# Tuning a nanobody against a clostridial DUF1858 protein

The target is a DUF1858 domain-containing protein from Clostridia.

Target sequence: MLIQSNMTLLSIVGEYPQTESVFREYDDVVGDCLLCKNLFDTVEFVSKEYPIDEEDLLCKLNEAVEKDVPQDF

Starting nanobody, numbered sequentially along the chain: QVQLVESGGGLVQAGDSLRLSCAASGRTSGLVQSGWFRQAPGKERERVASINNDNGRTDYADSVKGRFTISRDNAKRTLYLQMNTLKPEDTAVYYCAAARDIGSVYWGQGTQVTVSS

This is the structural model for those sequences.
């Protein structure tokens, strides 16, 4: 499924655990833990609240979901 | 451990109001966000409203803005959802939720709200 701007951070990481690392890339920009404080917030909301480009975030999230390749063990 | 118990659901007519309550018990310190979610038959669960525990900031789904109000009574450890001007499209099971962090999200059992035309 494509990740859309009206989805909450909770639903995104719950459905696609690999997206957790994408959100962590933004912790420095937020100055805090994005996934700790914004779980019930949408991608659209956090992109307005913080200096986060919504399209860039959505692009990175969807790229992470499209990488459906097992990691080497 | 946090326990959340919803109440106040029921069958009402379009245009009516309902107030949902969510009583919290257990280790409630450190909860960051609280909210109401709903799931209609055949649909995914969606966020209806949220409130931040530290600053009281609220947000709402577009479909309920202006009709629903989330509020919290810290002394009673209770979260409310005031639902006005109810529509048949609001028919769903409503869940109370609270989050401490990504690994600590708590859910109530849900309460049915049915709005007849």
């Amino acid at each position: 499924m494509l990740i859309q701007s009206n989805m909450t951070l909770l639903s995104i990481v719950g459905e696609y655990p690999q997206t957790e690392s994408v959100f962590r890339e933004y912790d420095d920009v937020v100055g805090d833990c994005l996934l700790c404080k914004n779980l019930f917030d949408t991608v659209e909301f956090v992109s307005k609240e913080y200096p986060i480009d919504e399209e860039d975030l959505l692009c990175k999230l969807n790229e992470a979901v499209e990488k459906d390749v097992p990691q080497d063990f | 451990q946090v326990q959340l118990v919803e109440s106040g659901g029921g069958l009402v007519q379009a245009g009516d109001s309902l107030r949902l309550s969510c009583a919290a018990s257990g280790r409630t310190s450190g909860l960051v966000q609280s909210g109401w979610f709903r799931q209609a038959p055949g649909k995914e669960r969606e966020r209806v409203a949220s409130i931040n525990n530290d600053n009281g900031r609220t947000d709402y789904a577009d479909s309920v803005k202006g009709r629903f109000t989330i509020s919290r009574d810290n002394a009673k450890r209770t979260l409310y959802l005031q639902m006005n001007t109810l529509k048949p499209e609001d028919t769903a099971v409503y869940y109370c939720a609270a989050a401490r962090d990504i690994g600590s999200v708590y859910w109530g059992q849900g309460t049915q709200v049915t709005v007849s035309s």

Every structure and outcome here is a computed prediction, with no laboratory measurement behind it.

## CDR3 beside target Cys36

The first mutation, aspartate 101 to tyrosine, is predicted to make the binder neither tighter nor looser. Asp101 only grazes the target's Cys36 and Leu39, whereas the tyrosine rests against Cys36. The binder's Ile102 gains a backbone hydrogen bond to target Leu35 but leaves Glu20, so the effects may cancel. The starting sequence remains the working design.

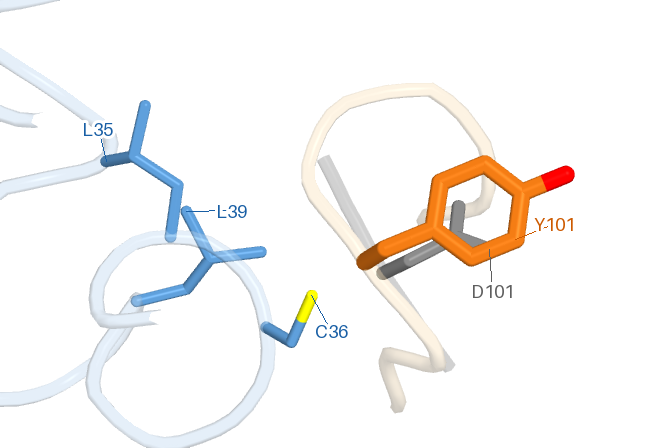
Aspartate 101 to tyrosine, with the old side chain gray, the new one orange, and target Leu35, Cys36 and Leu39 blue. In every panel, a dashed line is a polar contact in that particular model; a bond that most other predictions lack is treated as absent in the text.

## CDR1 and CDR2 along the target's Phe40 loop

Glutamine 33 to aspartate, together with serine 50 to glutamine, gives a far poorer predicted binder. Gln33 lies against target Asn38 and Phe40 and hydrogen bonds to Asp41 and the backbone of Leu39 and Phe40. Aspartate keeps only the Phe40 contacts and brings a negative charge near Asp41. Gln50 adds a hydrogen bond to Asp41, which apparently cannot compensate.

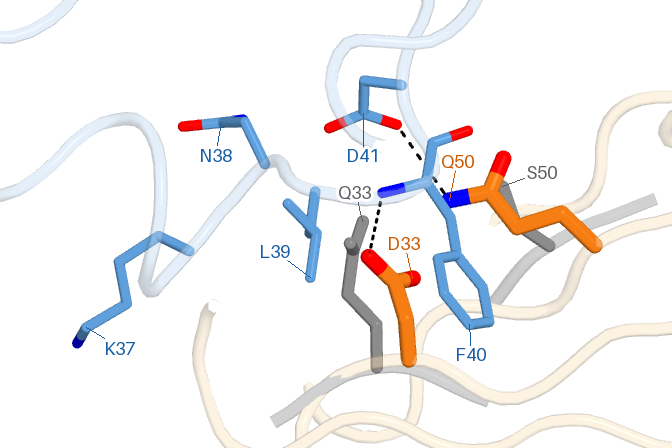
Glutamine 33 to aspartate and serine 50 to glutamine, beside target Lys37 through Asp41.

Following serine 50 to aspartate alone, the complex is predicted to be less stable. Both side chains touch target Phe40, but the new carboxylate sits near Asp41, making repulsion a plausible cause. The binder's Ile102 also loses contact with target Glu20.

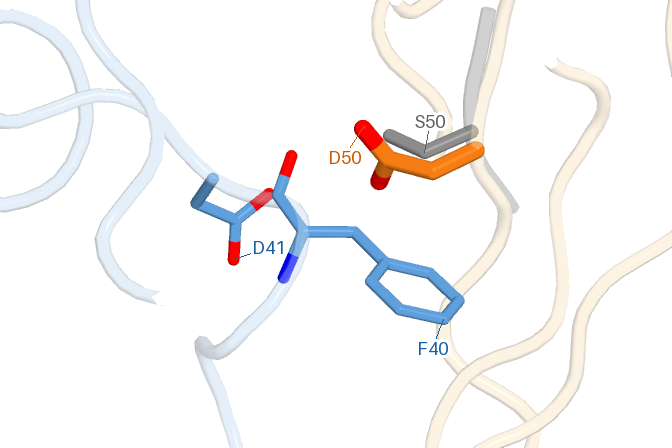
Serine 50 to aspartate, with target Phe40 and Asp41.

With valine 32 to asparagine and serine 50 to threonine, the modelled association is disfavored. Position 32 trades contact with target Lys37 for a hydrogen bond to the Cys36 backbone. Thr50 still meets target Phe40, but the binder's Arg47 loses its hydrogen bond to that residue's backbone. Either mutation could be responsible.

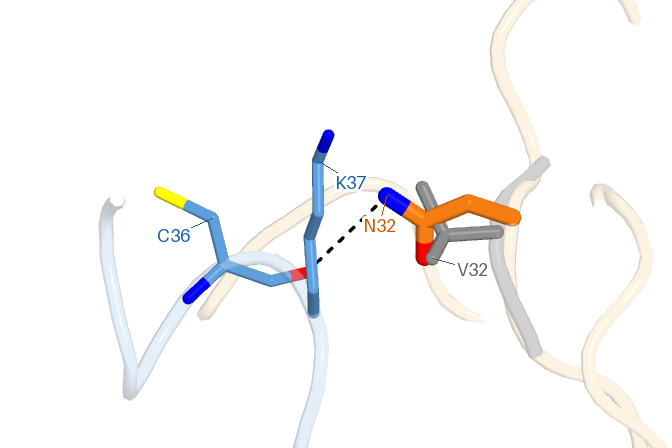
Valine 32 to asparagine, with target Cys36 and Lys37.

Glutamine 33 to isoleucine is expected to make a much looser binder. The variant cannot be placed reliably on the target, so its contacts are unknown. Isoleucine has no side-chain amide, which suggests that the glutamine's hydrogen bonds help anchor the interface.

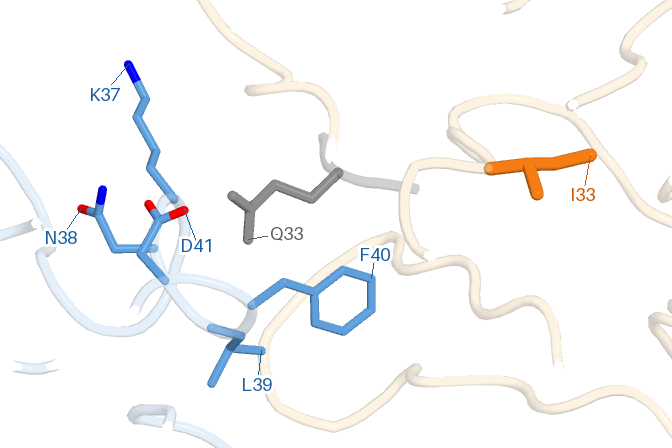
Glutamine 33 to isoleucine, overlaid on the working design's pose beside target Lys37 through Asp41.

Valine 32 to proline with glycine 35 to lysine yields a far poorer predicted binder, with no dependable docking arrangement. Before the change, Val32 touches target Lys37 and Gly35 just brushes Phe40. Proline might distort CDR1, or lysine might not fit where glycine sits. The working design is still the starting sequence.

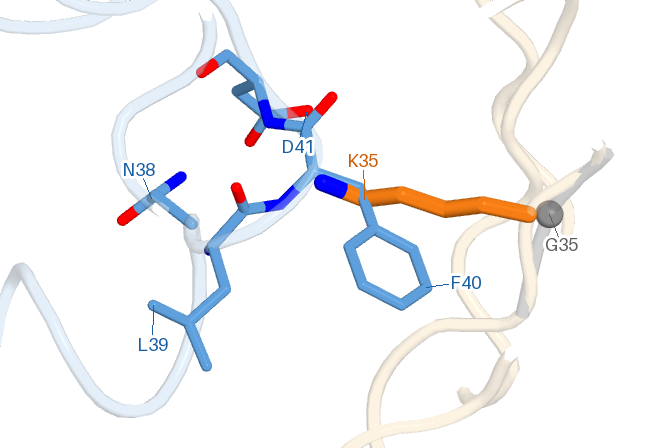
Glycine 35 to lysine, overlaid on the working design's pose beside target Asn38 through Asp41.

## Around target Glu20, Leu10 and Phe40

After serine 34 to methionine and glycine 103 to arginine, the computed complex is more stable. Position 34 hardly reaches target Phe40 with either side chain. Gly103 has no steady partner, whereas Arg103 forms a salt bridge with Glu20 on a target helix. That charge pair is the likelier explanation, although this step does not isolate it. Both mutations enter the working design.

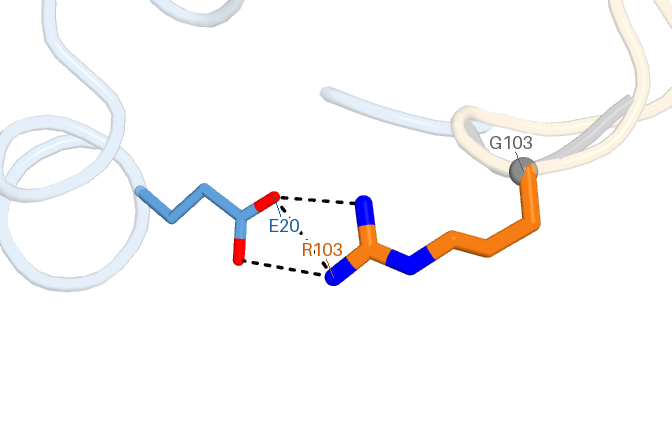
Glycine 103 to arginine, with target Glu20.

For the binder carrying glycine 35 to arginine and valine 105 to alanine, predicted association is strongly disfavored, and no trustworthy pose emerges. Val105 lies against target Leu10 and Phe40, so alanine may leave a hydrophobic gap. Arginine may also crowd Phe40, which Gly35 only skims.

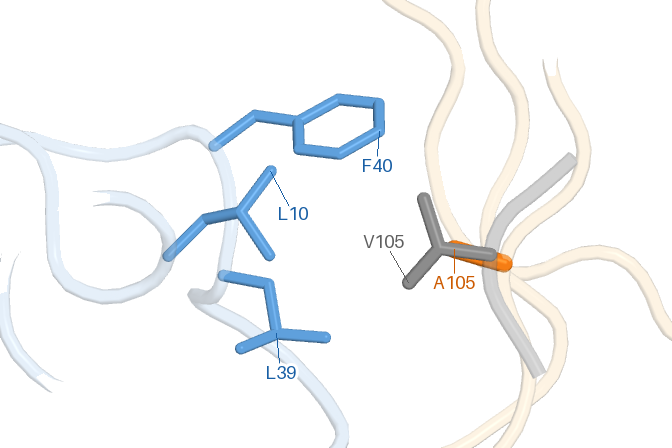
Valine 105 to alanine, overlaid on the working design's pose with target Leu10, Leu39 and Phe40.

Glycine 35 to asparagine plus alanine 98 to valine is predicted to loosen binding greatly. Asn35 now presses on target Phe40, while position 98 stays at its fringe. Elsewhere, the binder's Arg47, Ser50 and Trp107 lose their packing against target Thr8, Phe40 and Leu10, respectively. Added bulk may be pushing the surfaces apart, so a new contact need not be a gain.

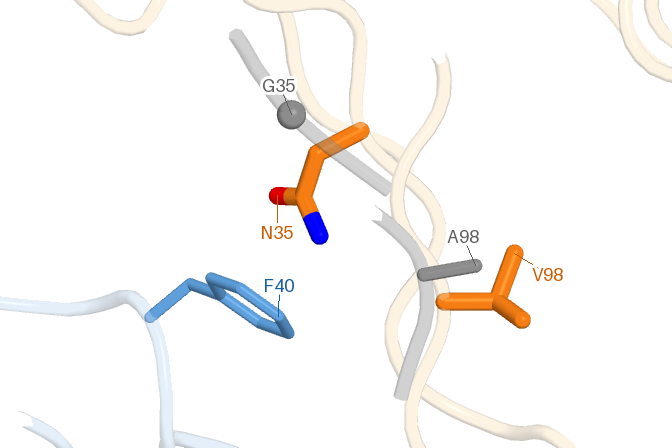
Glycine 35 to asparagine and alanine 98 to valine, with target Phe40.

## The binder's loops around target Leu35, Leu39 and Phe40

Alanine 99 to threonine with isoleucine 102 to valine gives a binder predicted to be on par with the working design. Thr99 keeps the contact with target Phe40 and adds Leu39. Val102 stays on target Leu39 and gains a backbone hydrogen bond with Leu35, but no longer reaches Val13 or Glu20. Gains and losses seem to balance, and neither mutation is kept.

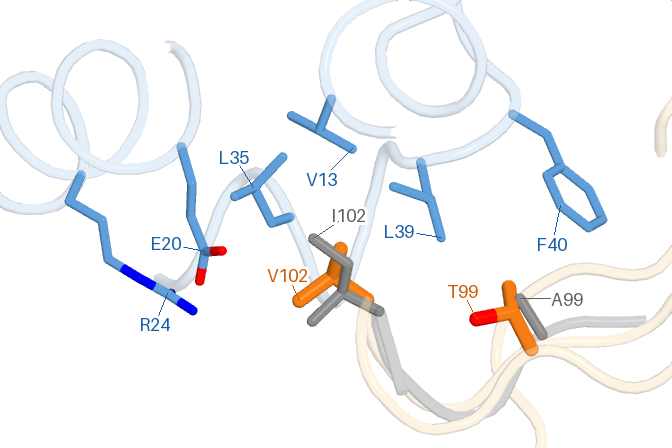
Alanine 99 to threonine and isoleucine 102 to valine, with target Val13, Glu20, Leu35, Leu39 and Phe40.

Following alanine 99 to serine, the modelled complex is more stable. Both residues sit against target Phe40, no new hydrogen bond to the target appears, and the binder's Gln33 loses a contact with target Lys37. The contacts do not explain this gain. Ser99 joins the working design.

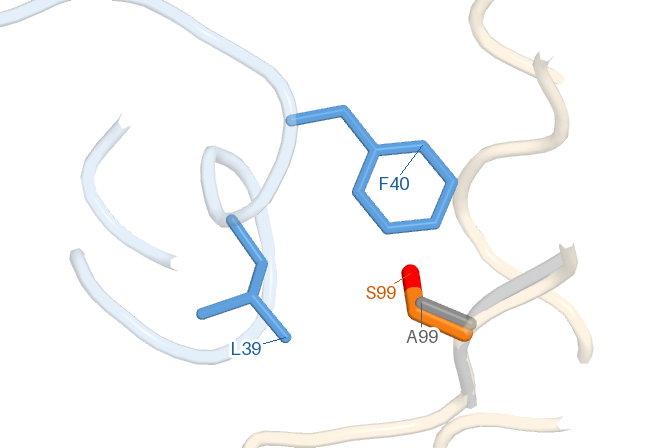
Alanine 99 to serine, with target Leu39 and Phe40.

With serine 50 to phenylalanine and serine 99 to glycine, computed association is disfavored. Phe50 maintains contact with target Phe40, but Gly99 largely gives it up. The binder's Arg47 and Asp54 gain salt bridges to target Asp41 and Lys37, while its Phe37 and Trp107 leave target Leu10 and its Ile102 leaves target Glu20. The binder may be shifting at the expense of hydrophobic packing.

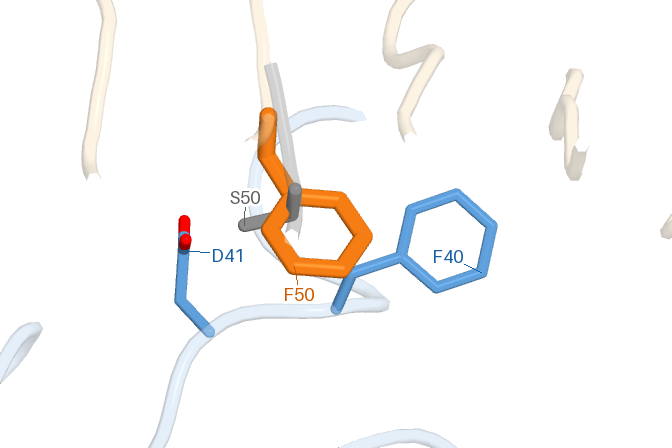
Serine 50 to phenylalanine, with target Phe40 and Asp41.

Isoleucine 102 to valine, now alone, leaves predicted binding neither tighter nor looser. The shorter side chain exchanges target Val13, Glu20 and Leu35 for Leu39, and the binder's Arg103 comes near the similarly charged target Arg24. The isoleucine's particular contacts appear replaceable, but the working design stays as it is.

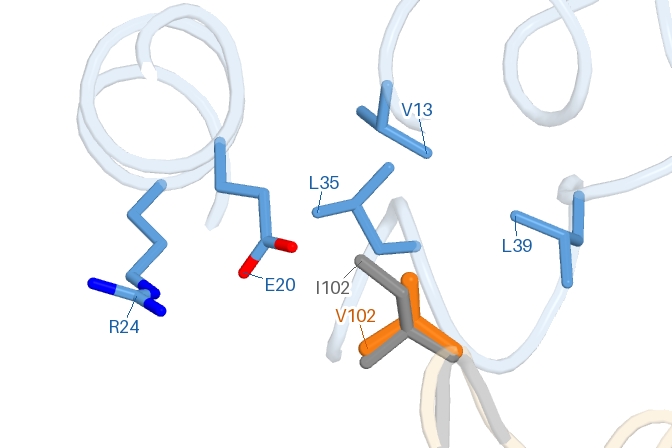
Isoleucine 102 to valine, with target Val13, Glu20, Arg24, Leu35 and Leu39.

Glutamine 33 to phenylalanine with arginine 57 to leucine produces a far poorer predicted binder whose placement is uncertain. In the working design, Gln33 hydrogen bonds to the target loop, while Arg57 forms a salt bridge with target Asp41 and leans on Phe45. Neither hydrophobic replacement can supply those polar interactions, which probably accounts for the drop.

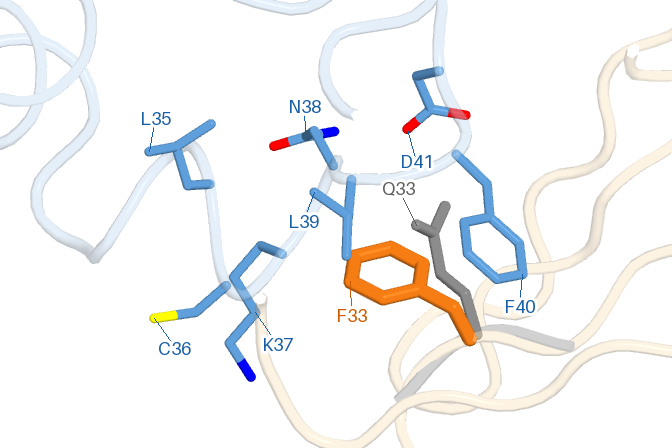
Glutamine 33 to phenylalanine, overlaid on the working design's pose beside target Leu35 through Asp41.

After serine 99 to tyrosine and isoleucine 102 to tyrosine, the complex is predicted to be more stable. Where Ser99 touches only target Phe40, Tyr99 also covers Cys36 and Leu39 and hydrogen bonds to their backbones. Tyr102 gives up target Val13, keeps Glu20 and Leu35, adds Cys36 and Leu39, and hydrogen bonds to Glu20 and Arg24. A broad ring tipped with a hydroxyl seems to suit this partly hydrophobic, partly polar surface. Both mutations are kept, though their separate contributions are unknown.

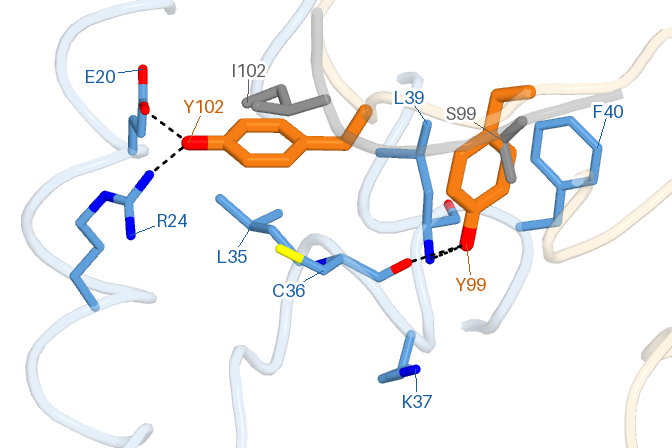
Serine 99 to tyrosine and isoleucine 102 to tyrosine, with target Glu20, Arg24, Leu35, Cys36, Leu39 and Phe40.

## CDR2 beside target Phe45

For the binder carrying aspartate 59 to glutamine, predicted association is on par with the working design. Gln59 settles against target Phe45, which Asp59 now only grazes, but the binder's Arg57 loses its salt bridge to target Asp41. The trade appears even, and the mutation is not kept.

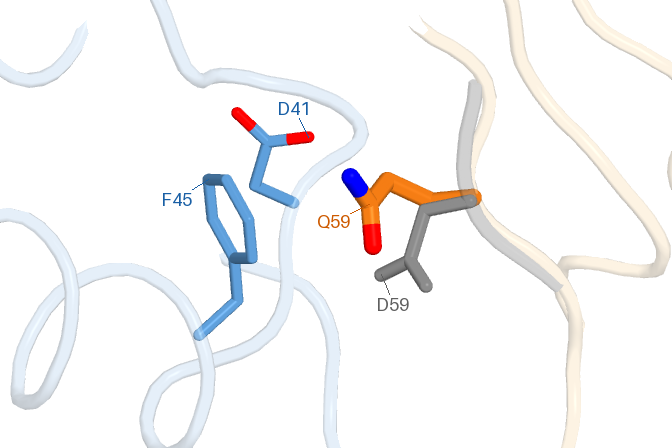
Aspartate 59 to glutamine, with target Asp41 and Phe45.

## The whole interface

The best design carries Met34, Tyr99, Tyr102 and Arg103. It is predicted to bind far better than the starting nanobody, with a confidently modelled interface.

Final sequence: QVQLVESGGGLVQAGDSLRLSCAASGRTSGLVQMGWFRQAPGKERERVASINNDNGRTDYADSVKGRFTISRDNAKRTLYLQMNTLKPEDTAVYYCAAYRDYRSVYWGQGTQVTVSS

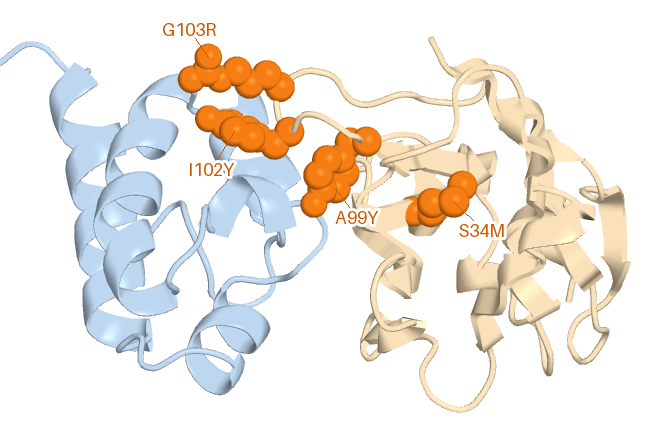
The final complex, with the target pale blue, the binder pale orange, and side chains that differ from the start as orange spheres.

The predictions favor a binder that surrounds target Phe40, here with Phe37, Ser50, Ala97, Tyr99 and Val105, and covers target Leu10 with the aromatic Phe37 and Trp107. Along the target loop they favor polar partners: Gln33 for its hydrogen bonds, accompanied by Arg47 at the Phe40 backbone and Arg57 opposite Asp41. In CDR3, they favor tyrosines at 99 and 102 that both pack and hydrogen bond, and probably a positive charge at 103 facing target Glu20.

They disfavor replacing the binder's Gln33 or placing an acidic side chain near target Asp41. Every variant that replaces Ser50 or enlarges Gly35 also fares worse, although mostly alongside a second mutation, so the safest reading is to keep both binder positions small and uncharged.